# Editing a nanobody against a TetR-family regulator from Bhargavaea

The target is a TetR-family transcriptional regulator from Bhargavaea, and the binder is a nanobody. Residues are numbered sequentially along each chain as shown.

Target sequence: MTQELLLQAALQLYAKHGYQGASMRKIAEEVGIKPASIYFFFKNKEELFREVFKRTLARHNDAMRKTLQRHTDEPVEKIFAAMLRTTVDHHAGDRDEMATYISLVISPPTPDFQKQLDDYFSSFSIWLADALNDALRRDFPDITESEATSVIGQYVLLANGIFWSINIFSPNELAFQLRMAEQMLQASFTALQKKHN

Starting nanobody: EVQLVESGGGLVQAGGSLRLSCAASGFRYLILEMTWYRQAPGKEREWVAAIDFTGEITYADSVKGRFTISRDNSKNTVYLQMNSLKPEDTAVYYCNVEIGYVFRPGRNYWGQGTQVTVSS

Predicted starting complex, target first:
Amino acid sequence: MTQELLLQAALQLYAKHGYQGASMRKIAEEVGIKPASIYFFFKNKEELFREVFKRTLARHNDAMRKTLQRHTDEPVEKIFAAMLRTTVDHHAGDRDEMATYISLVISPPTPDFQKQLDDYFSSFSIWLADALNDALRRDFPDITESEATSVIGQYVLLANGIFWSINIFSPNELAFQLRMAEQMLQASFTALQKKHN
Amino acid sequence: EVQLVESGGGLVQAGGSLRLSCAASGFRYLILEMTWYRQAPGKEREWVAAIDFTGEITYADSVKGRFTISRDNSKNTVYLQMNSLKPEDTAVYYCNVEIGYVFRPGRNYWGQGTQVTVSS
């Protein structure tokens, strides 16, 4: 309980003040414990934020994996659309978590965390590419490597474009952008269907 | 962990041919650009040829018409076919790969290099 409150306070302070401004003392005060007591839970600031960032990344990864699992038996175009929508839905409800995630991805606070991020996203990227390729080859057994890479690349481009825009656009603008991205993906699948069916 | 494995270097007589390979592994999906560089003894590293994800190709003037870059997307491998080799092509050849990640900035990675020696 106290450890979880400390992690949440750290995330909120990081989102507001950045890494340097989220001191161990401020985090302890936010939770209502003595500043010295935080070291009972975490050896130092790096250890606390390693756990904050680990959980932030794991929540994103879990949402994406659950979406794939829920939609695994649907047509591949619906799988791609669901995975795109999850990117928005996961982040849109928690601006502090989103701000932390963006800052973490763009500017990791330490070299050790940089390596952890590289390992994590390498594994995630491999999983995602394999999962999307498997779905494509299931529904389009004759799809070429070039065609599969193109469709997955369009998905990744659209997902990244919307992801970086979540904190910029109003809710209605974001919904419009998501609809446009879904239409672009559907057009790509329509073209693929005509070529292979 | 991203790994780059260069191969295909060696000793060849002037006018001969070699084919370099660079295989990227440790992720599968988003290779943005693959570039060959070379460094002769006592000289600065220079770029030689590049191919991006669209298939757009560029060459240094010194190798145009003799070198051909290509890729095999199914193997995440870039090739450099080097024909009509000259002693001045003698260098360590390095592969550089720009790798993109979902929801984070991309990174450039360097291979350890492969020696090409052209005897006159």

All structures here, and the direction of every change in binding, are computational predictions that no measurement has confirmed.

## 1. R104Y

This edit in CDR3 is expected to enhance affinity greatly, so it becomes the template. With Arg104, the model has no reliable placement of the nanobody, so there are no old contacts to compare. Tyr104 packs against the target's Val105, Leu117, Asp118 and Phe121, and hydrogen-bonds to Gln114 and Asp118, including the backbone of Asp118. A plausible reason is that tyrosine offers both an aromatic face and a polar hydroxyl to a surface that is part greasy, part polar.

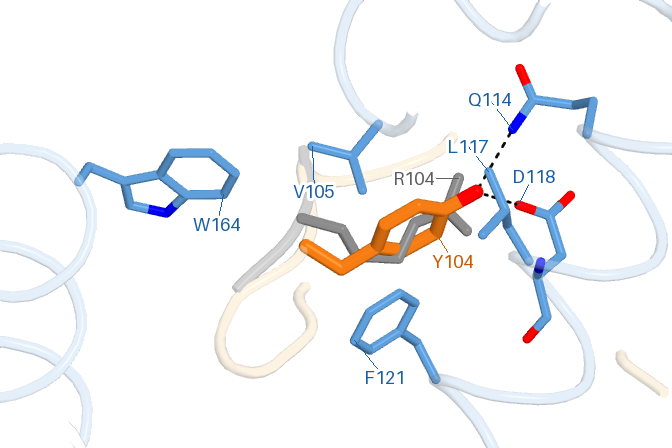
Close-up of R104Y, with Arg104 in gray, Tyr104 in orange and target residues including Gln114, Leu117, Asp118 and Phe121 in blue. These views use one predicted model apiece and draw its polar contacts as dashes; only those that persist from model to model count as bonds in the text.

## 2. Y29V, F103L, Y104K

Together, these three edits are expected to reduce affinity severely, and the template stays as it was. In the template, Tyr29 (CDR1) packs on the target's Val156. Phe103 (CDR3) sits among His60, Thr87, Phe124, Ala159 and Phe163, while its backbone hydrogen-bonds to the target's Tyr101 and Asn160. Tyr104 makes the contacts described above. The variant has no trustworthy pose, so its new contacts can't be read. All three edits remove an aromatic ring, which may be the problem, but nothing here separates their effects.

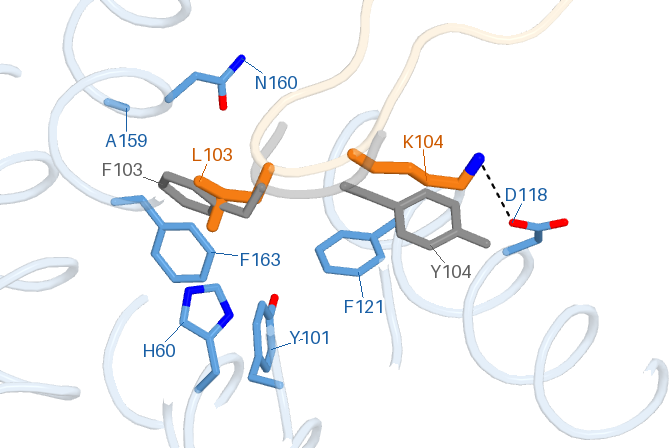
Close-up of F103L and Y104K, with old side chains in gray, new ones in orange and target residues including His60, Asp118, Phe121 and Phe163 in blue.

## 3. Y29H, T58S, Y101L

The modelled interaction gets stronger with this trio, which is carried forward as the new template. In CDR1, Tyr29 touches only Val156, whereas His29 hydrogen-bonds to the target's Asn133 and Thr149 and packs on both, as well as on Ala148 and Ile152. In CDR3, residue 101 trades packing on Phe121 and Ser122 for packing on Ser122 and Ser125. Residue 58 (CDR2) has no steady contact before or after. Nearby, Phe27 gains packing on Ile126, and Arg28 gains a salt bridge with Glu145 while lying close to the like-charged Arg137. Histidine's polar ring seems to suit the mixed surface around Asn133 and Thr149, though the gain belongs to the set.

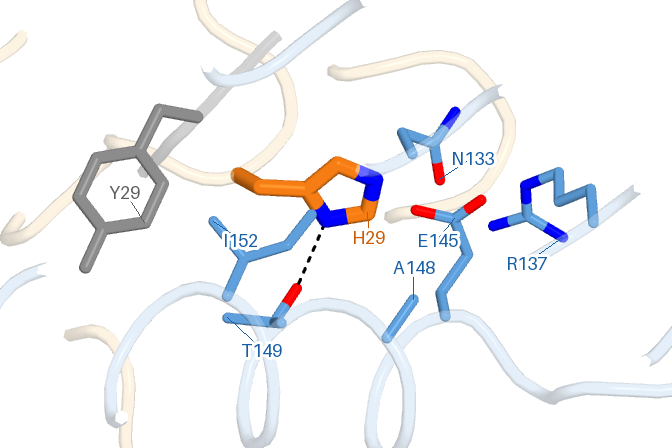
Close-up of Y29H, with the old binder laid onto the new pose, Tyr29 in gray, His29 in orange and target residues including Asn133, Ala148, Thr149 and Ile152 in blue.

## 4. E33R

Predicted affinity is essentially unchanged, and the template stays. Glu33, in CDR1, has no steady contact with the target, and neither does Arg33. Reversing a charge probably matters little where nothing is close enough to feel it. The backbone of Leu101 does gain a hydrogen bond to the target's Asn160, without a visible benefit overall.

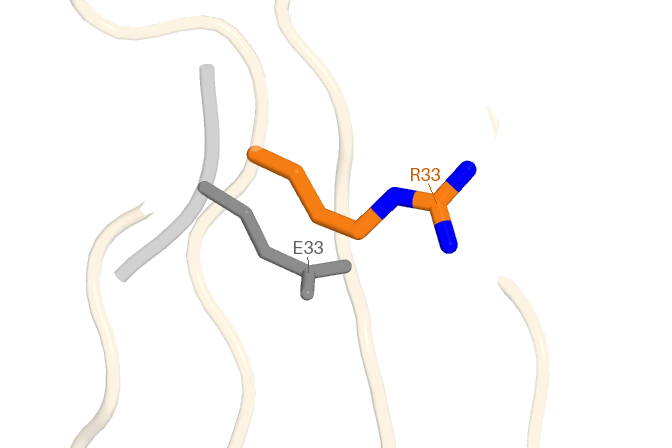
Close-up of E33R, with Glu33 in gray and Arg33 in orange; no target residue is close enough to be drawn.

## 5. V102Y, R107Y

This pair of CDR3 edits is expected to reduce affinity drastically, so the template is kept. Val102 packs on the target's Phe124, Ser125, Leu128 and Val156, and its backbone hydrogen-bonds to Ser125. Arg107 packs on Asp118 and forms a salt bridge with it. The variant has no dependable pose. Tyrosine is much bulkier than valine at 102 and can't replace arginine's positive charge at 107; either could hurt, and the pair doesn't tell us which.

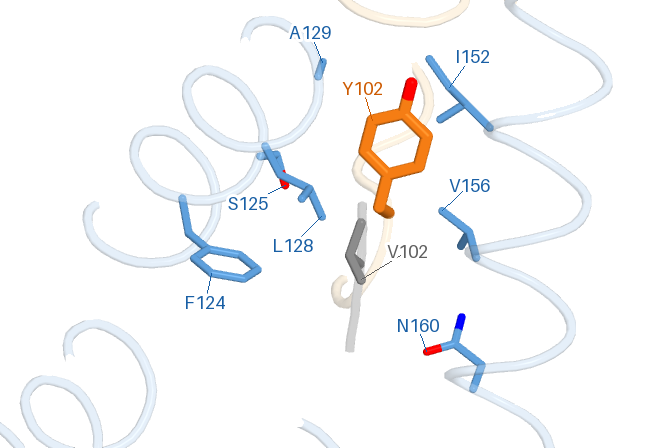
Close-up of V102Y, with Val102 in gray, Tyr102 in orange and target residues including Phe124, Ser125, Leu128 and Val156 in blue.

## 6. V102H, Y104L

Here too the modelled interaction gets far weaker, and the template stands. Val102 and Tyr104 start with the contacts already described, and again the model can't place the variant with any confidence. Histidine is more polar than the valine it replaces among largely nonpolar neighbours, and leucine lacks tyrosine's hydroxyl. Both are reasonable suspects, but they were changed together.

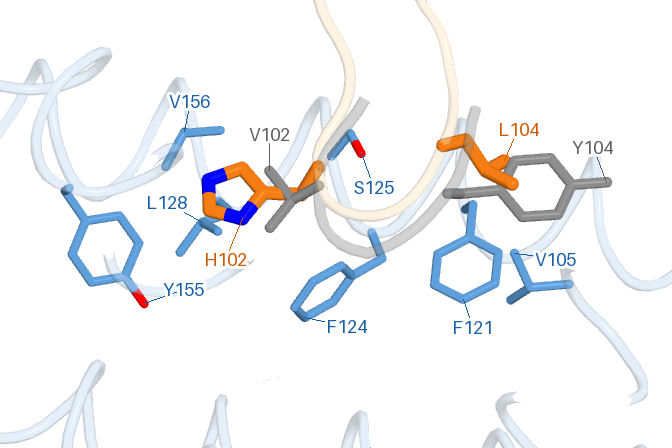
Close-up of V102H and Y104L, with old side chains in gray, new ones in orange and target residues including Val105, Phe121, Phe124 and Leu128 in blue.

## 7. G26F

Swapping Gly26 for phenylalanine in CDR1 leaves the predicted affinity about where it was, and the template doesn't change. Gly26 has only a marginal contact with the target's Ile126, and so does Phe26. The added ring apparently finds little extra surface to cover.

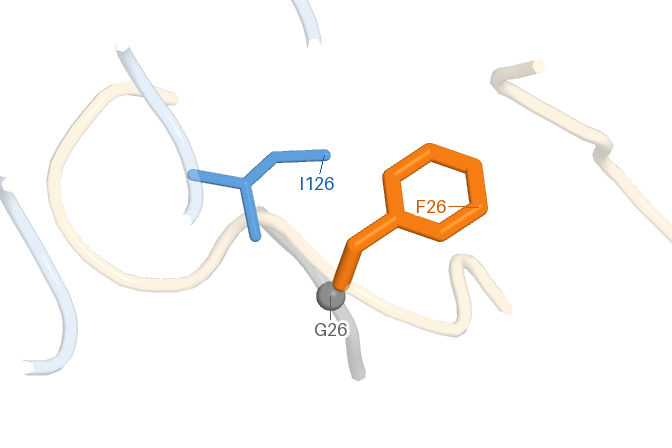
Close-up of G26F, with Gly26 in gray, Phe26 in orange and the target's Ile126 in blue.

## 8. R28Q

No real change in affinity is expected from this CDR1 edit, and the template is retained. Arg28 has a salt bridge with the target's Glu145 but sits near the positive Arg137. Gln28 keeps a hydrogen bond to Glu145 and carries no charge. Losing the attraction and the repulsion together may roughly cancel out.

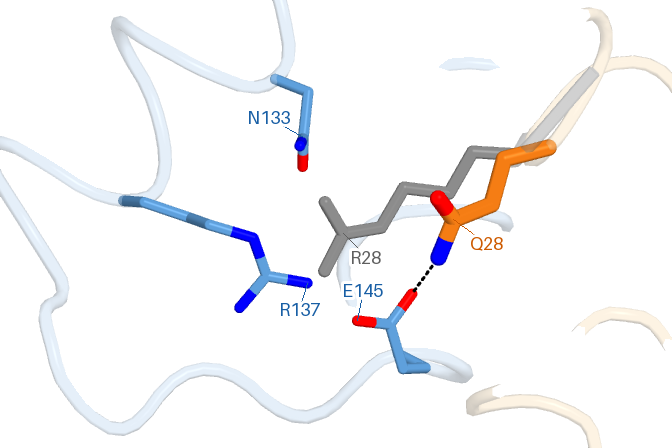
Close-up of R28Q, with Arg28 in gray, Gln28 in orange and the target's Asn133, Arg137 and Glu145 in blue.

## 9. Y104I

On its own, this edit is expected to reduce affinity severely, so the template remains. Ile104 still packs on the target's Leu117 and Phe121, but the packing on Val105 and Asp118 is gone, as are the hydrogen bonds to Gln114 and Asp118. Leu30 picks up contact with Val156, which doesn't compensate. Since isoleucine is greasy but has neither ring nor hydroxyl, hydrophobicity alone seems insufficient at this spot.

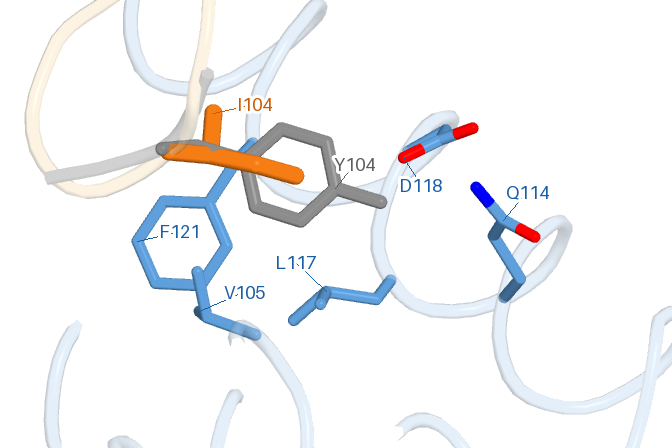
Close-up of Y104I, with Tyr104 in gray, Ile104 in orange and the target's Val105, Gln114, Leu117, Asp118 and Phe121 in blue.

## 10. L30V

The modelled interaction gets weaker with this CDR1 edit, and the template is unchanged. Leu30 packs on the target's Ser125 and Ala129; the shorter Val30 has only slight contact with Thr149 and Gly153. Its neighbours shift too: Phe27 loses Ile126, Arg28 loses its salt bridge with Glu145, and His29 swaps its hydrogen bond to Asn133 for one to the backbone of Ser125. Valine is probably too small to fill leucine's place.

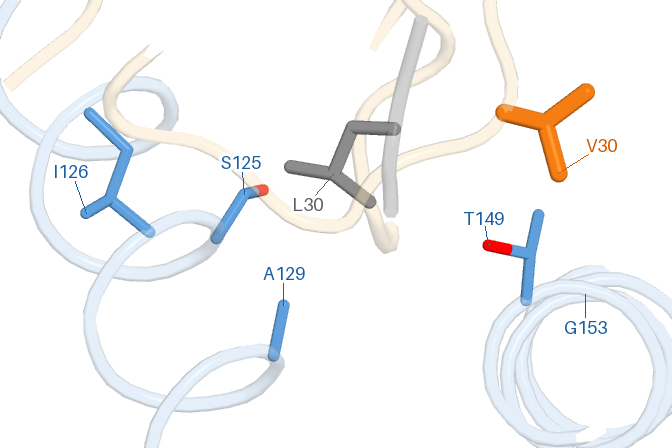
Close-up of L30V, with Leu30 in gray, Val30 in orange and target residues including Ser125, Ala129, Thr149 and Gly153 in blue.

## 11. L101I, F103W

This CDR3 pair is expected to reduce affinity, and the template holds. Ile101 leaves Ser122 and Ser125 for Phe121, and its backbone gains a hydrogen bond to Asn160. Trp103 keeps His60, Thr87, Phe124 and Phe163, adds Met64 and hydrogen-bonds to the backbone of Ala159, but loses packing on Phe121, Ala159 and Asn160. The larger tryptophan may fit this pocket less well, although the edit at 101 could share the blame.

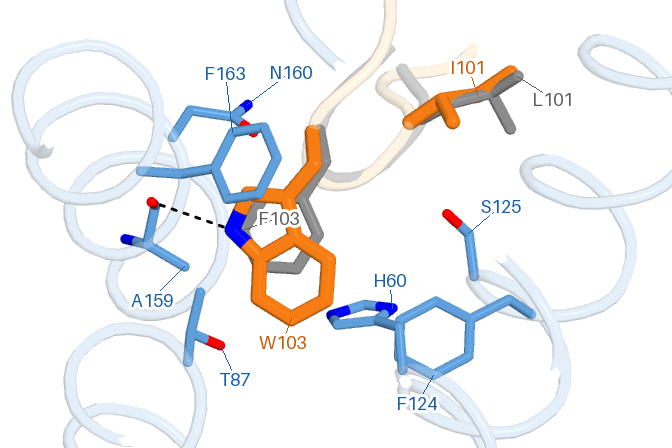
Close-up of F103W and L101I, with old side chains in gray, new ones in orange and target residues including His60, Phe124, Ala159 and Phe163 in blue.

## 12. Y104S

Predicted affinity falls with this edit, and the template stays in place. Ser104 retains only packing on the target's Phe121, with no hydrogen bond to Gln114 or Asp118. Leu101 also loses Ser125, and Phe103 loses Phe121. Serine has a hydroxyl but is small and has no ring, so a polar group alone doesn't appear to be enough either.

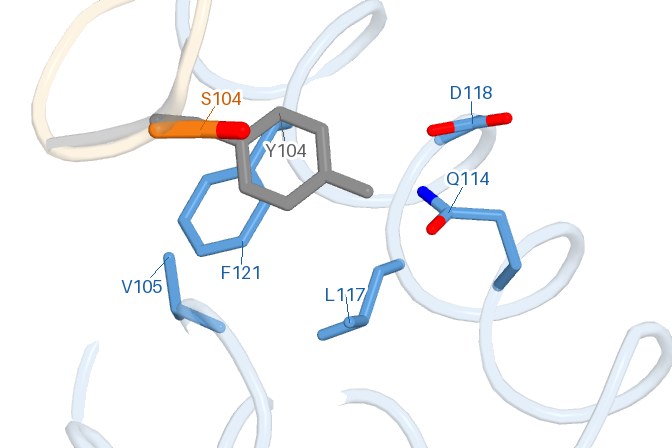
Close-up of Y104S, with Tyr104 in gray, Ser104 in orange and the target's Val105, Gln114, Leu117, Asp118 and Phe121 in blue.

## 13. L101V, F103W

The modelled interaction gets weaker with this pair as well, so the template carries on. Val101 packs on Phe121 rather than on Ser122 and Ser125. Trp103 adds Met64 and a hydrogen bond to the backbone of Ala159, yet gives up packing on Phe121 and Asn160, while Val102 loses Phe124. Tryptophan's extra bulk may again be a poor fit, but no variant tests it alone.

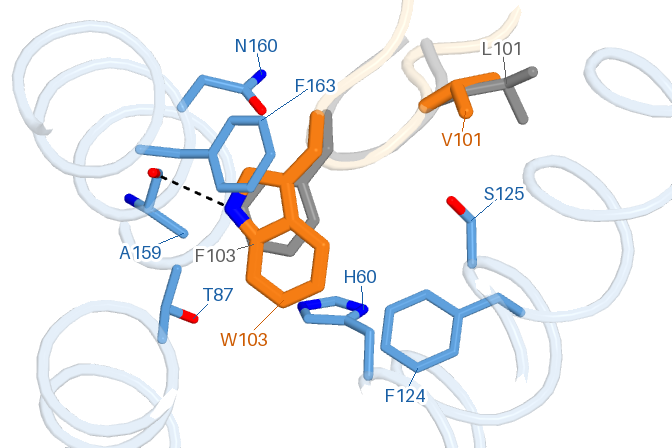
Close-up of F103W and L101V, with old side chains in gray, new ones in orange and target residues including His60, Phe124, Ala159 and Phe163 in blue.

## 14. G100P, L101Y, Y104R

These three CDR3 edits are expected to reduce affinity sharply, leaving the template as it is. Arg104 forms a salt bridge with Asp118, hydrogen-bonds to Gln114 and the backbone of Val105, and packs on Phe121, but no longer packs on Val105 or Leu117. Tyr101 packs on Phe121 and Ser122, and Pro100 touches nothing steadily. His29 also loses Thr149 and Ile152. Arginine's charge suits Asp118 but may not replace an aromatic ring; the other two edits could contribute.

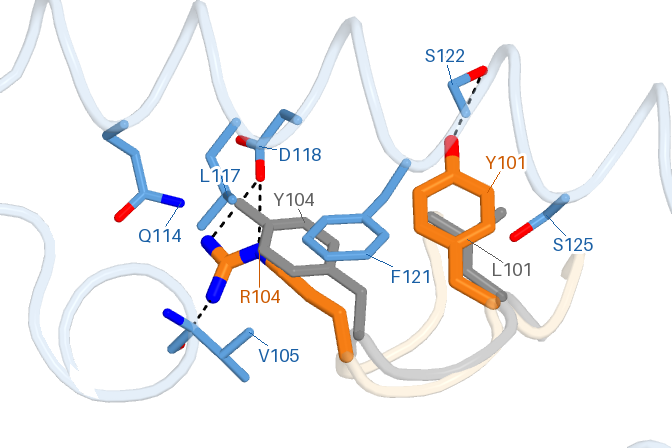
Close-up of Y104R and L101Y, with old side chains in gray, new ones in orange and target residues including Gln114, Asp118, Phe121 and Ser122 in blue.

## 15. I99V, G100M

Together, these CDR3 edits are expected to enhance affinity, and they join the template. Gly100 has no steady contact, whereas Met100 packs on the target's Val156. Residue 99 touches nothing steadily as either isoleucine or valine. The backbone of Leu101 also gains a hydrogen bond to Asn160. Methionine's nonpolar side chain meeting a nonpolar valine is the likeliest contributor, though the edits were not separated.

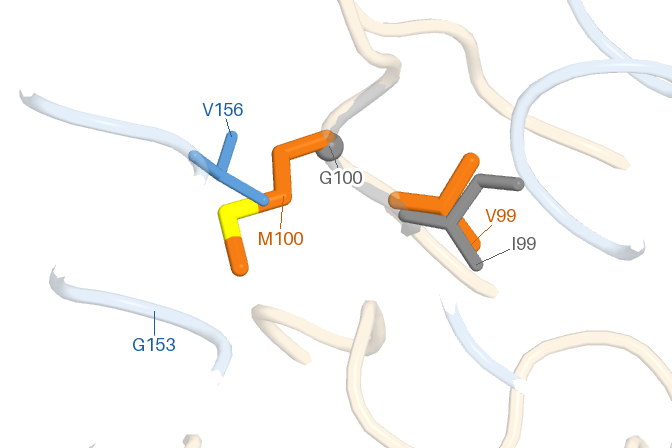
Close-up of G100M and I99V, with old side chains in gray, new ones in orange and the target's Gly153 and Val156 in blue.

## The final design

The last template is the best design overall, with a predicted affinity far above that of the start. It combines R104Y, Y29H, T58S, Y101L, I99V and G100M.

Final nanobody: EVQLVESGGGLVQAGGSLRLSCAASGFRHLILEMTWYRQAPGKEREWVAAIDFTGEISYADSVKGRFTISRDNSKNTVYLQMNSLKPEDTAVYYCNVEVMLVFYPGRNYWGQGTQVTVSS

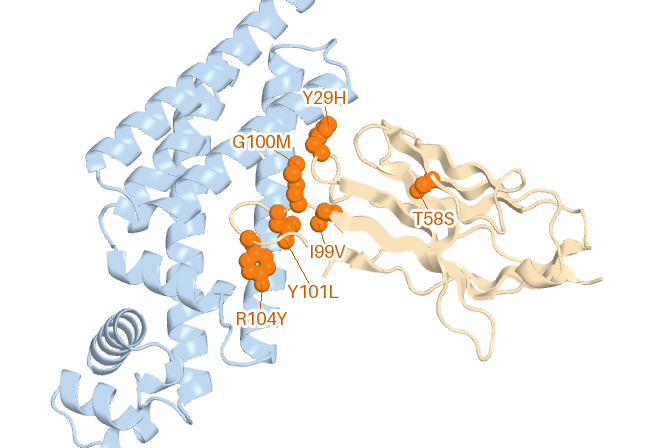
The whole final complex, with the target in pale blue, the binder in pale orange and the side chains that differ from the start as orange spheres.

## What this target wants from a binder

The predictions favor a CDR3 that buries nonpolar and aromatic side chains among the target's helices, supported by CDR1. Position 104 is the clearest case: tyrosine is preferred, and isoleucine or serine alone weakens the modelled interaction. Position 103 appears to want phenylalanine, and 102 a compact nonpolar residue such as valine, but their replacements were only tried alongside other edits. The same caution applies to leucine at 101, methionine at 100 and arginine at 107, which pairs with Asp118.

In CDR1, leucine at 30 is favored over valine, and histidine at 29 makes good polar contacts. Position 28 accepts arginine or glutamine, while 26 and 33 look tolerant. The predictions advise against trading Tyr104 for a side chain that is merely greasy or merely polar, trimming Leu30, or expecting gains where a residue doesn't reach the target.